The target is a DUF2726 domain-containing protein from Enterobacteriaceae.

Target sequence: MDTKLRQLMSDEELEFFSHLTRLCPEGMIPLARIKLTEFVFPLAEYGTDLFYHDFKELNKLTVPFLIYSFKKKKPVCVIYYLKDNKVGFNDSLESWLENCQISLFKIESPKDLYLNEDFLSVLEGE

Starting nanobody sequence: EVQLVESGGGVVQPGGSLRLSCVASRIGFSRSTFAWYRQTPGNQRDWLATIFSDGETVYADSVKGRFTVSRDNAKNTVYLQMNSLRPEDTALYYCRDFNRGYWGQGTLVTVSS

In silico complex, binder last:
């Protein structure tokens, strides 16, 4: 099987990601394009029909950006950059993340990161 | 305790200039990212400018070309040079340390004839 390189992020996404990287304090790191089921799982018991039904819904999503905390050993927020709306979004995502104590932010331009006090408070020390 | 102390505010005529200072904790200053904000009564804080630990800067469109942020790591101080001041620049100006999440008490700038 022959393969070729595919660009992971558009130039606009790379610029946005660079802002996240520069804003993150020591002990936190931004990550891009993480399958939701890597860090969010159904509450339903494994092996039940409800578990597989719910897992299928979660497994449809890849979040575009998140901030991971090494101290808390989990993501603390997920970020959608609205200029790149090709990444899937689900209306229930905010509630699913809230159940896991993960904030959701929708950002229209990189400068909005510096104006969003709720987002900036997530980056404050633990 | 980490404290940020802003200074340099005052009354100035339109078209005038002021330089604000923000003195921060000596510990960790050179690795910290700082930003300037302002607030008018009854409104939320507006972001103005950020200076990163490597000296790179980002400005809000409303102040680009008129305001310049800089830092002096030897003095643990961040500056905001404000030129071509307008009455709408009248506000309480704040400094923020992003790596520690602290705000200063603010310094008042009044631009009036």
């Amino acid at each position: 099987m022959d393969t070729k390189l595919r660009q992971l992020m558009s130039d606009e996404e790379l610029e946005f990601f660079s802002h996240l990287t520069r804003l993150c304090p020591e002990g936190m790191i931004p990550l891009a394009r993480i399958k939701l089921t890597e860090f969010v799982f159904p509450l339903a018991e494994y092996g039940t029909d409800l578990f597989y039904h719910d897992f299928k819904e979660l497994n449809k999503l890849t979040v575009p950006f998140l901030i991971y905390s090494f101290k808390k050993k989990k993501p603390v927020c997920v970020i959608y950059y609205l200029k790149d709306n090709k990444v899937g979004f689900n209306d229930s995502l905010e509630s699913w993340l809230e159940n896991c104590q993960i904030s959701l932010f929708k950002i229209e331009s990189p400068k909005d990161l510096y104006l969003n006090e709720d987002f900036l408070s997530v980056l404050e020390g633990e | 305790e980490v404290q940020l102390v802003e200074s340099g505010g005052g009354v100035v005529q339109p078209g005038g200039s002021l330089r604000l200072s923000c003195v921060a904790s000596r510990i960790g200053f050179s690795r910290s990212t700082f930003a300037w904000y302002r607030q008018t009564p009854g409104n939320q804080r507006d972001w103005l400018a950020t200076i990163f630990s490597d000296g790179e800067t980002v400005y809000a469109d409303s102040v680009k070309g008129r305001f310049t942020v800089s830092r002096d790591n030897a003095k643990n101080t961040v500056y905001l040079q404000m030129n071509s001041l307008r009455p709408e620049d009248t506000a309480l100006y704040y400094c923020r340390d992003f790596n520690r999440g602290y705000w200063g008490q603010g310094t008042l700038v009044t631009v009036s004839s």

Every structure and every verdict on binding here is predicted by computer, and none has been measured.

## Round 1: G28D

We begin with G28D, in the binder's CDR1 loop (numbering runs sequentially along each chain), and it is predicted to be helpful. The starting nanobody cannot be placed reliably on the target, while this one can. Yet D28 makes no consistent contact, so the contacts don't explain the gain. Perhaps replacing a flexible glycine steadies the loop. G28D becomes our baseline, the best design so far, on which we build.

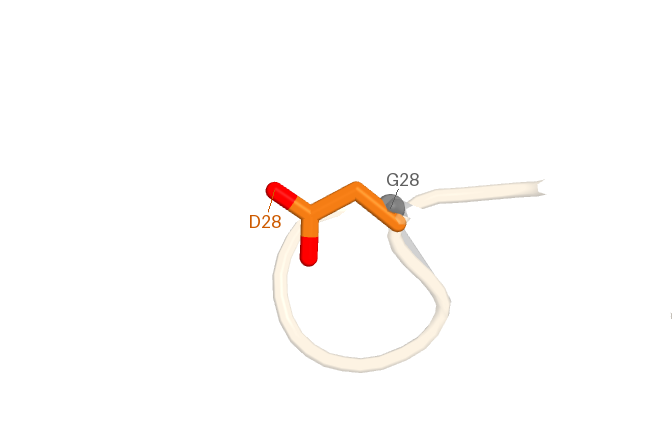
G28D with the old binder laid onto the new pose, old side chain gray and new orange; target residues, blue in close-ups, are too distant to appear here. These views use one predicted model apiece and draw its polar contacts as dashes; the discussion ignores those that don't recur across predictions.

## Round 2: G101N

G101N, in CDR3, is predicted to be harmful. The glycine grazes target E124, and the asparagine grazes target E117 instead. That exchange tells us little, though the loop may need glycine's flexibility here. We keep the baseline.

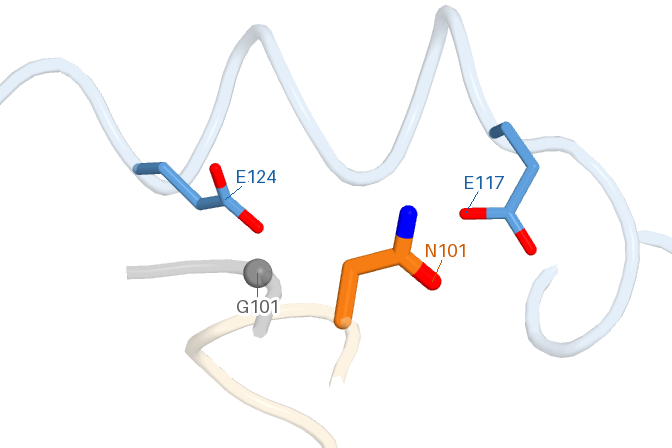
G101N with target E117 and E124.

## Round 3: T50W/R96E

Next is T50W/R96E, which is predicted to be very harmful. In the baseline, T50 of CDR2 brushes target Y114, and R96 of CDR3 forms salt bridges with target E117 and E124. The variant has no dependable placement. A glutamate facing two glutamates should be repelled, and tryptophan may be too bulky, but we can't separate the effects.

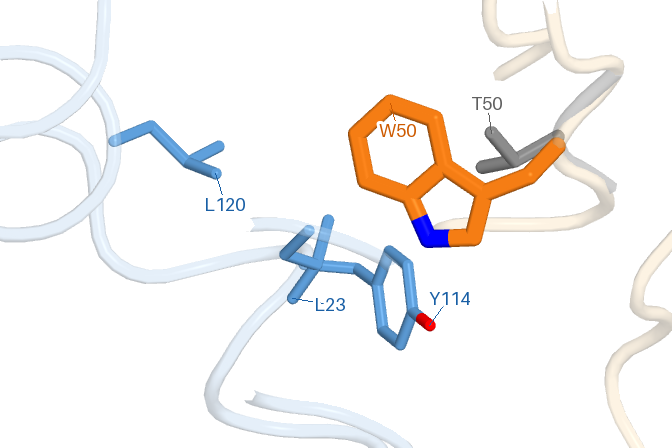
T50W laid onto the earlier design's pose, with target L23, Y114 and L120.

## Round 4: F52L/N99K

The prediction for F52L/N99K is also strongly harmful. F52, in CDR2, rests against target R22 and L23, while N99, in CDR3, only skims target E124 and G125. With both changed, the binder's position becomes uncertain. F52 has more contact to lose, which makes it the likelier cause.

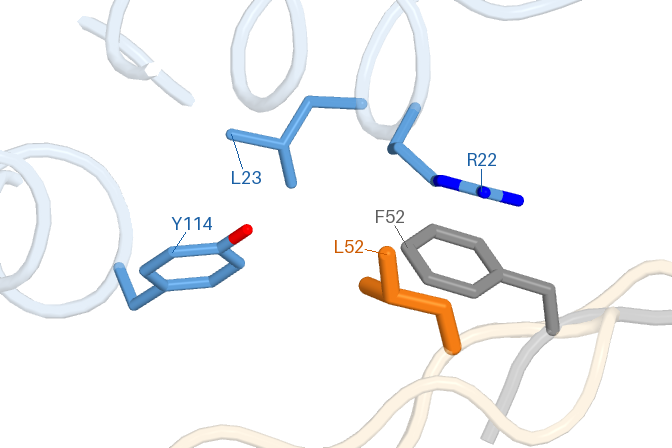
F52L with target R22, L23 and Y114.

## Round 5: F52D/F98N

F52D/F98N comes out as very harmful in the prediction. Binder F52 covers target R22 and L23, and F98, in CDR3, lies against target L23 and Y114. So two rings share one leucine on a target helix. Small polar side chains would plausibly leave that greasy patch uncovered, and no convincing complex remains.

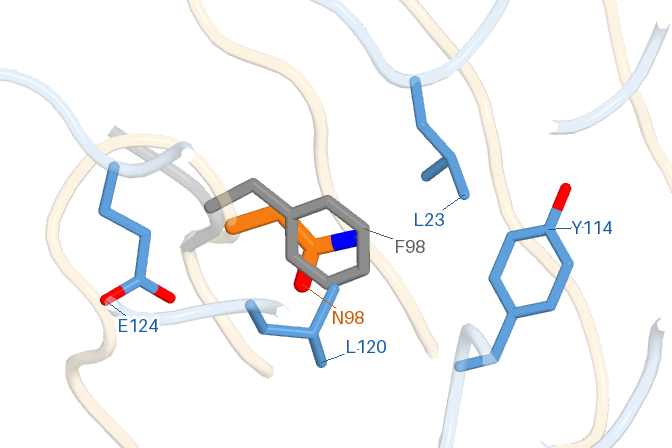
F98N laid onto the earlier pose, with target L23, Y114, L120 and E124.

## Round 6: F52V/V58T

Now take F52V/V58T, both in CDR2, a pair predicted to be severely harmful. The binder again has no settled position. Valine is hydrophobic, but probably too short to reach target R22 and L23 as the ring does. Binder V58 has only glancing contact with target H19 and Y114, and its share of the loss is unknown.

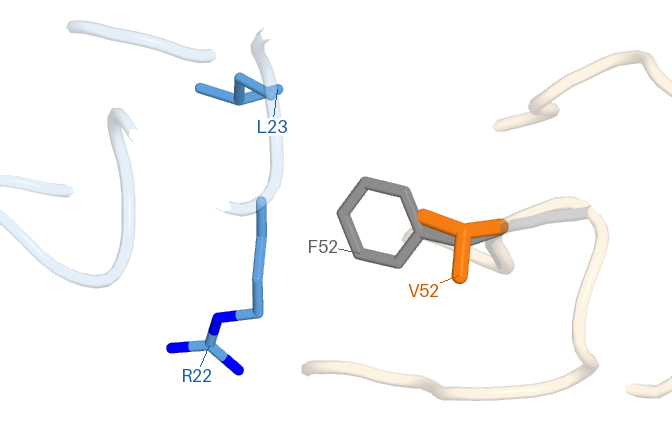
F52V laid onto the earlier pose, with target R22 and L23.

## Round 7: V58W/R100H

V58W/R100H is predicted to be harmful. Position 58 trades light contact with target H19 and Y114 for packing against K111, and position 100, in CDR3, loses its faint touch on target E124 and G125.

The whole binder shifts. Its F52 gains target Y114, but three framework contacts go: Y37 with target L115, W47 with target Y114, and the salt bridge from D46 to target K111. The local gains seem not to repay those losses.

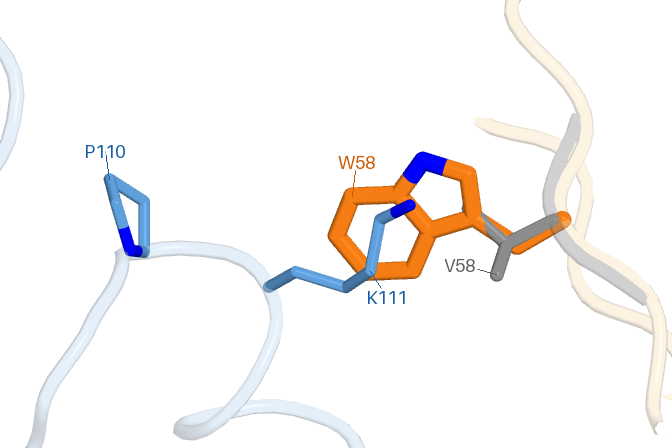
V58W with the old binder laid onto the new pose, beside target P110 and K111.

## Round 8: D97F/F98R

With D97F/F98R, in CDR3, the predicted effect is very harmful. D97 has no regular target partner, whereas F98 sits against target L23 and Y114. The variant cannot be placed with confidence. A charge may suit that hydrophobic patch poorly, or D97 may help shape the loop.

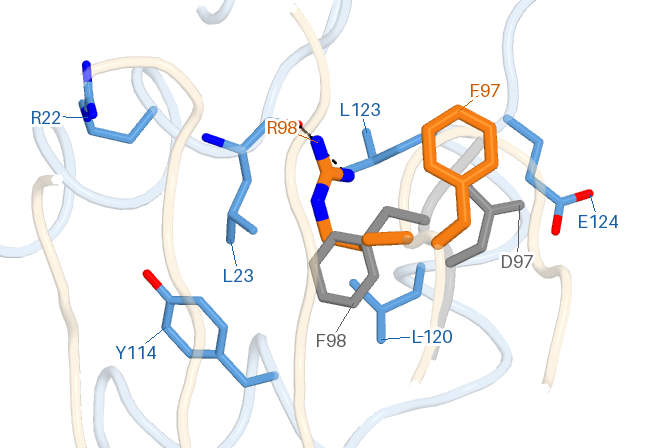
D97F/F98R with target R22, L23, Y114, L120, L123 and E124.

## Round 9: F52L

Here we have F52L by itself, and it is predicted to be very harmful. With the ring gone from target R22 and L23, no reliable complex emerges. This change is therefore enough to produce a loss like that of round 4. Leucine is similarly greasy, so the site seems to need phenylalanine's flat face or reach.

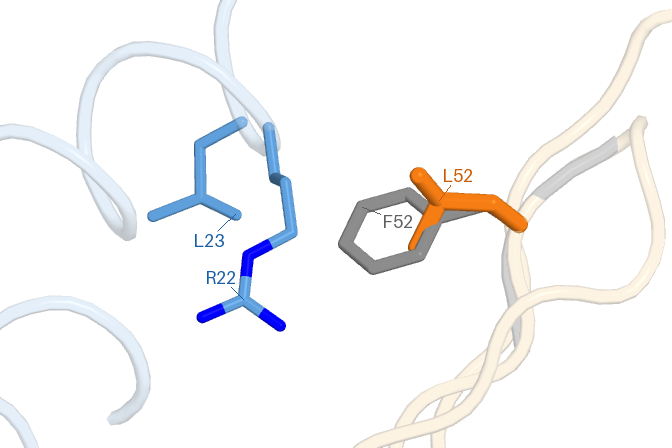
F52L laid onto the earlier pose, with target R22 and L23.

## Round 10: F52L/V58I

F52L/V58I is likewise predicted to be strongly harmful. Isoleucine adds a carbon where binder V58 just reaches target H19 and Y114, but the placement stays uncertain. That extra bulk evidently can't make up for removing the ring from target R22 and L23.

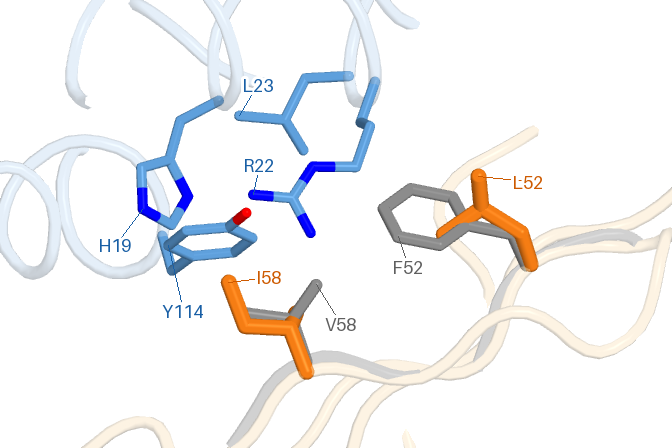
F52L/V58I laid onto the earlier pose, with target H19, R22, L23 and Y114.

## Round 11: F98D/R100Y

Back in CDR3, F98D/R100Y is predicted to be severely harmful. Beforehand, F98 leans on target L23 and Y114, and R100 brushes target E124 and G125. Afterward, there is no trustworthy arrangement to inspect. Both changes make the loop more negative, which may be costly beside the target's glutamates.

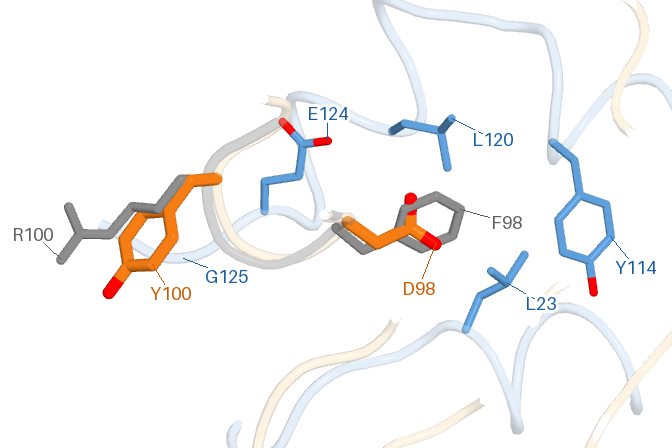
F98D/R100Y laid onto the earlier pose, with target L23, Y114, L120, E124 and G125.

## Round 12: E56I/R96F

For E56I/R96F, the predicted effect is harmful. Position 56, in CDR2, grazes target R22 either way. Position 96 gives up its salt bridges to target E117 and E124, and the phenylalanine only skims L120 and E124.

The binder also moves. Its R45 pairs with target E117, Y59 gains a backbone hydrogen bond with target K111, and Y37 slides from target L115 to L120, while D46 loses its bridge to K111. Apparently the new contacts don't replace the original charge pairs.

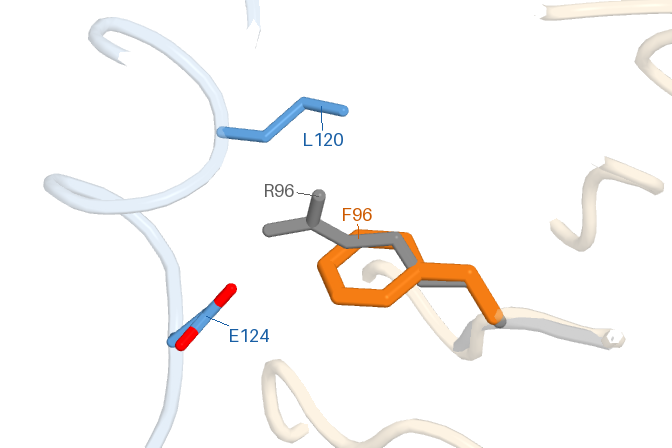
R96F with the old binder laid onto the new pose, beside target L120 and E124.

## Round 13: R96E/G101D

R96E/G101D is predicted to be very harmful. One acid replaces the arginine that bridges target E117 and E124, another replaces the glycine next to E124, and the binder loses its defined position. Charge repulsion is the natural reading and agrees with round 3, though neither round tests R96E alone.

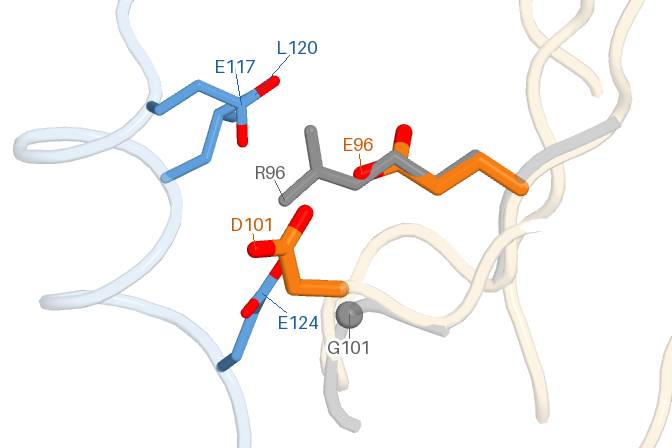
R96E/G101D laid onto the earlier pose, with target E117, L120 and E124.

## Round 14: F52Y

F52Y adds a single hydroxyl, and the prediction is that it's very harmful. Phenylalanine fits against target R22 and L23, but tyrosine yields no credible complex. So an aromatic ring isn't sufficient. The hydroxyl may clash, or be buried without a partner. Our baseline still carries only G28D.

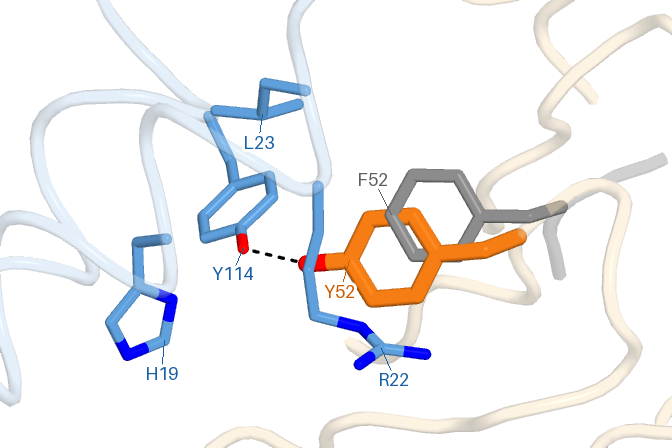
F52Y with target H19, R22, L23 and Y114.

## Round 15: F98N/N99Y

F98N/N99Y is predicted to be helpful. Position 98 loses its packing against target L23 and Y114, and now only brushes L23, L120 and E124. But where N99 made passing contact, Y99 lies against target G125 and forms a backbone-to-backbone hydrogen bond with it. Binder R96 gains target L120 and loses its bridge to E117.

The contacts point to the tyrosine as the source of the gain, although it isn't tested alone. We also learn that F98 can be spared in this setting. Both changes join the baseline.

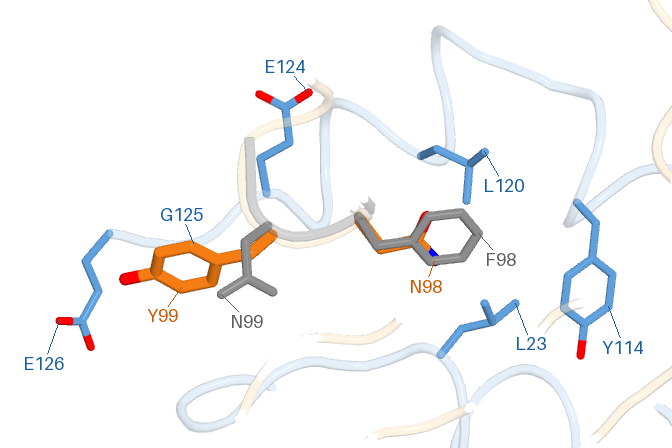
F98N/N99Y with target L23, Y114, L120, E124, G125 and E126.

## Round 16: F52Q/Y99Q

Against this new baseline, F52Q/Y99Q is predicted to be strongly harmful. Flexible polar side chains replace the ring on target R22 and L23 and the ring on target G125, leaving the binder without a clear position. Given how sensitive position 52 is, we learn little about 99.

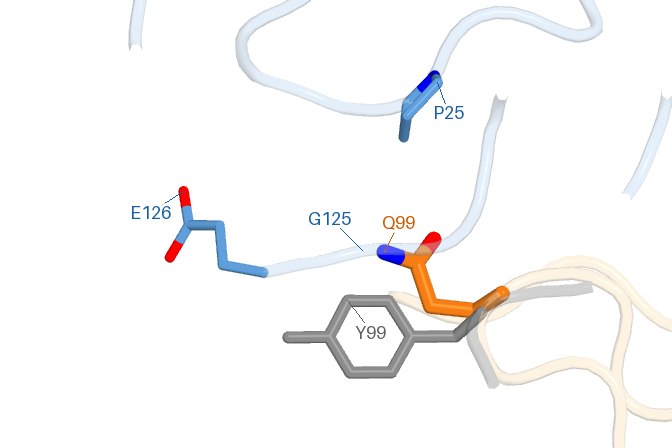
Y99Q laid onto the earlier pose, with target P25, G125 and E126.

## Round 17: N98W/Y99N

N98W/Y99N, too, is predicted to be very harmful. W98 presses against target L23, Y114 and L120, where asparagine made little contact. N99, however, loses the hydrogen bond and packing with target G125 and merely grazes E124.

Binder R96 regains its bridge to target E117 but leaves L120. Binder R31 loses a salt bridge to target E26, and T50 its packing against target Y114. Filling position 98 thus guarantees nothing: the cost may lie in losing the tyrosine, in tryptophan's bulk, or in both.

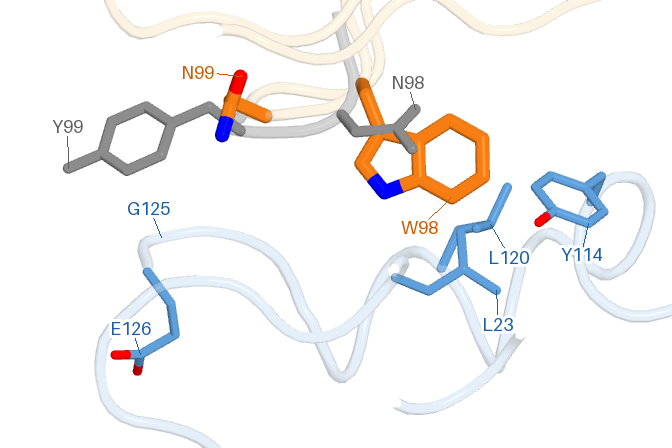
N98W/Y99N with target L23, Y114, L120, G125 and E126.

## Round 18: T33V/N98F

The predicted effect of T33V/N98F is helpful. Position 33, in CDR1, has no lasting target contact before or after. F98 turns asparagine's light touches into packing against target L23, Y114 and L120, this time with Y99 alongside.

Binder V58 settles against target Y114, and R96 against target E117 with a salt bridge. The contacts of R31 with target E26, T50 with Y114, and R96 with L120 go. These also went in round 17, so their loss alone is unlikely to explain that result. Having both F98 and Y99 plausibly matters, though V33 could contribute indirectly. We carry both changes forward.

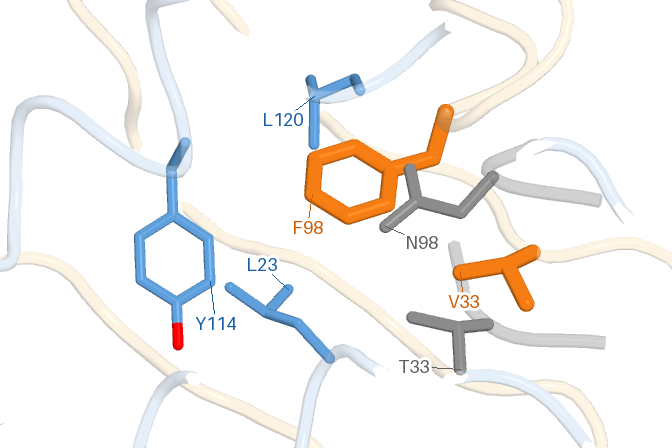
T33V/N98F with target L23, Y114 and L120.

## Round 19: T50V/Y99W

T50V/Y99W is predicted to be harmful. In the current baseline, Y99 lies against target L120, L123 and E124 and hydrogen-bonds to the backbone of target L23. Tryptophan keeps only L120 and L123. V50 meets target Y114 more fully than threonine did, but binder V58, R96 and R100 lose their packing against target Y114, E117 and E124, respectively. The missing tyrosine hydroxyl is a reasonable suspect, though V50 may share the blame. The baseline stands.

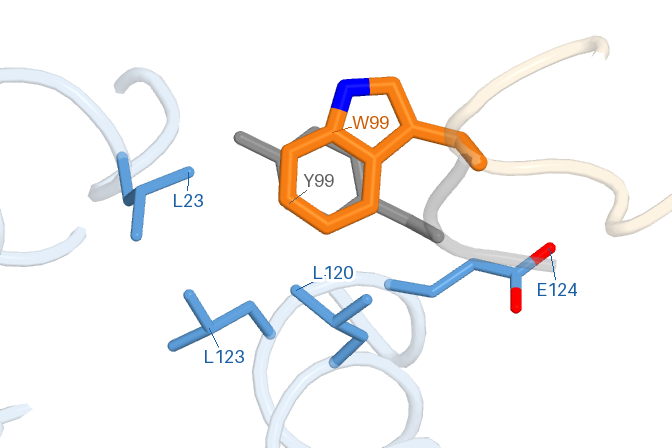
Y99W with target L23, L120, L123 and E124.

## What the predictions favor

The best design overall comes from round 18. It differs from the start by G28D/T33V/N99Y and is predicted to be far better, with a confidently modelled interface.

Final sequence: EVQLVESGGGVVQPGGSLRLSCVASRIDFSRSVFAWYRQTPGNQRDWLATIFSDGETVYADSVKGRFTVSRDNAKNTVYLQMNSLRPEDTALYYCRDFYRGYWGQGTLVTVSS

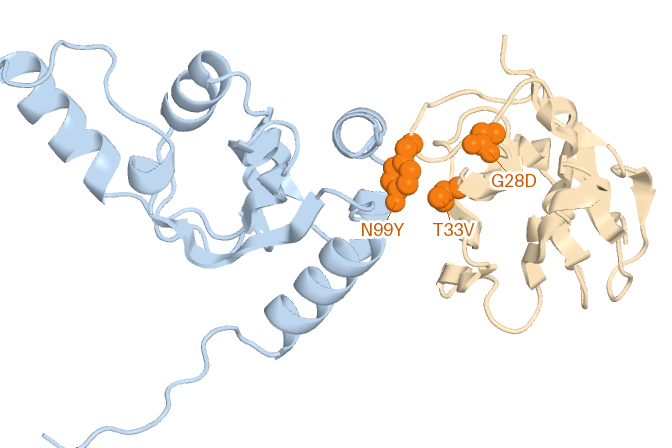
The whole final complex, with the target pale blue, the binder pale orange, and side chains that differ from the start as orange spheres.

So what does this target want? The predictions favor aromatic rings against its helical patch of R22, L23, Y114, L120 and L123. The clearest case is phenylalanine at binder position 52, where even leucine or tyrosine alone is very harmful. Paired changes support phenylalanine at 98 together with tyrosine at 99, which offers both packing and a hydrogen bond.

Around the rings, they favor complementary charges: binder R96 and R45 facing target E117, and binder D46 facing target K111. The framework also supplies aromatic contacts, with Y37 and W47 around target Y114 and L115, and W103 against target E117. Binder V58 on target Y114 and R100 on target E124 complete the interface. In CDR1, aspartate at 28 is favored without any steady contact, while the value of V33 by itself is unknown.

The predictions argue against replacing F52, bringing acids toward target E117 and E124, and adding bulk that gains a local contact while displacing the framework's.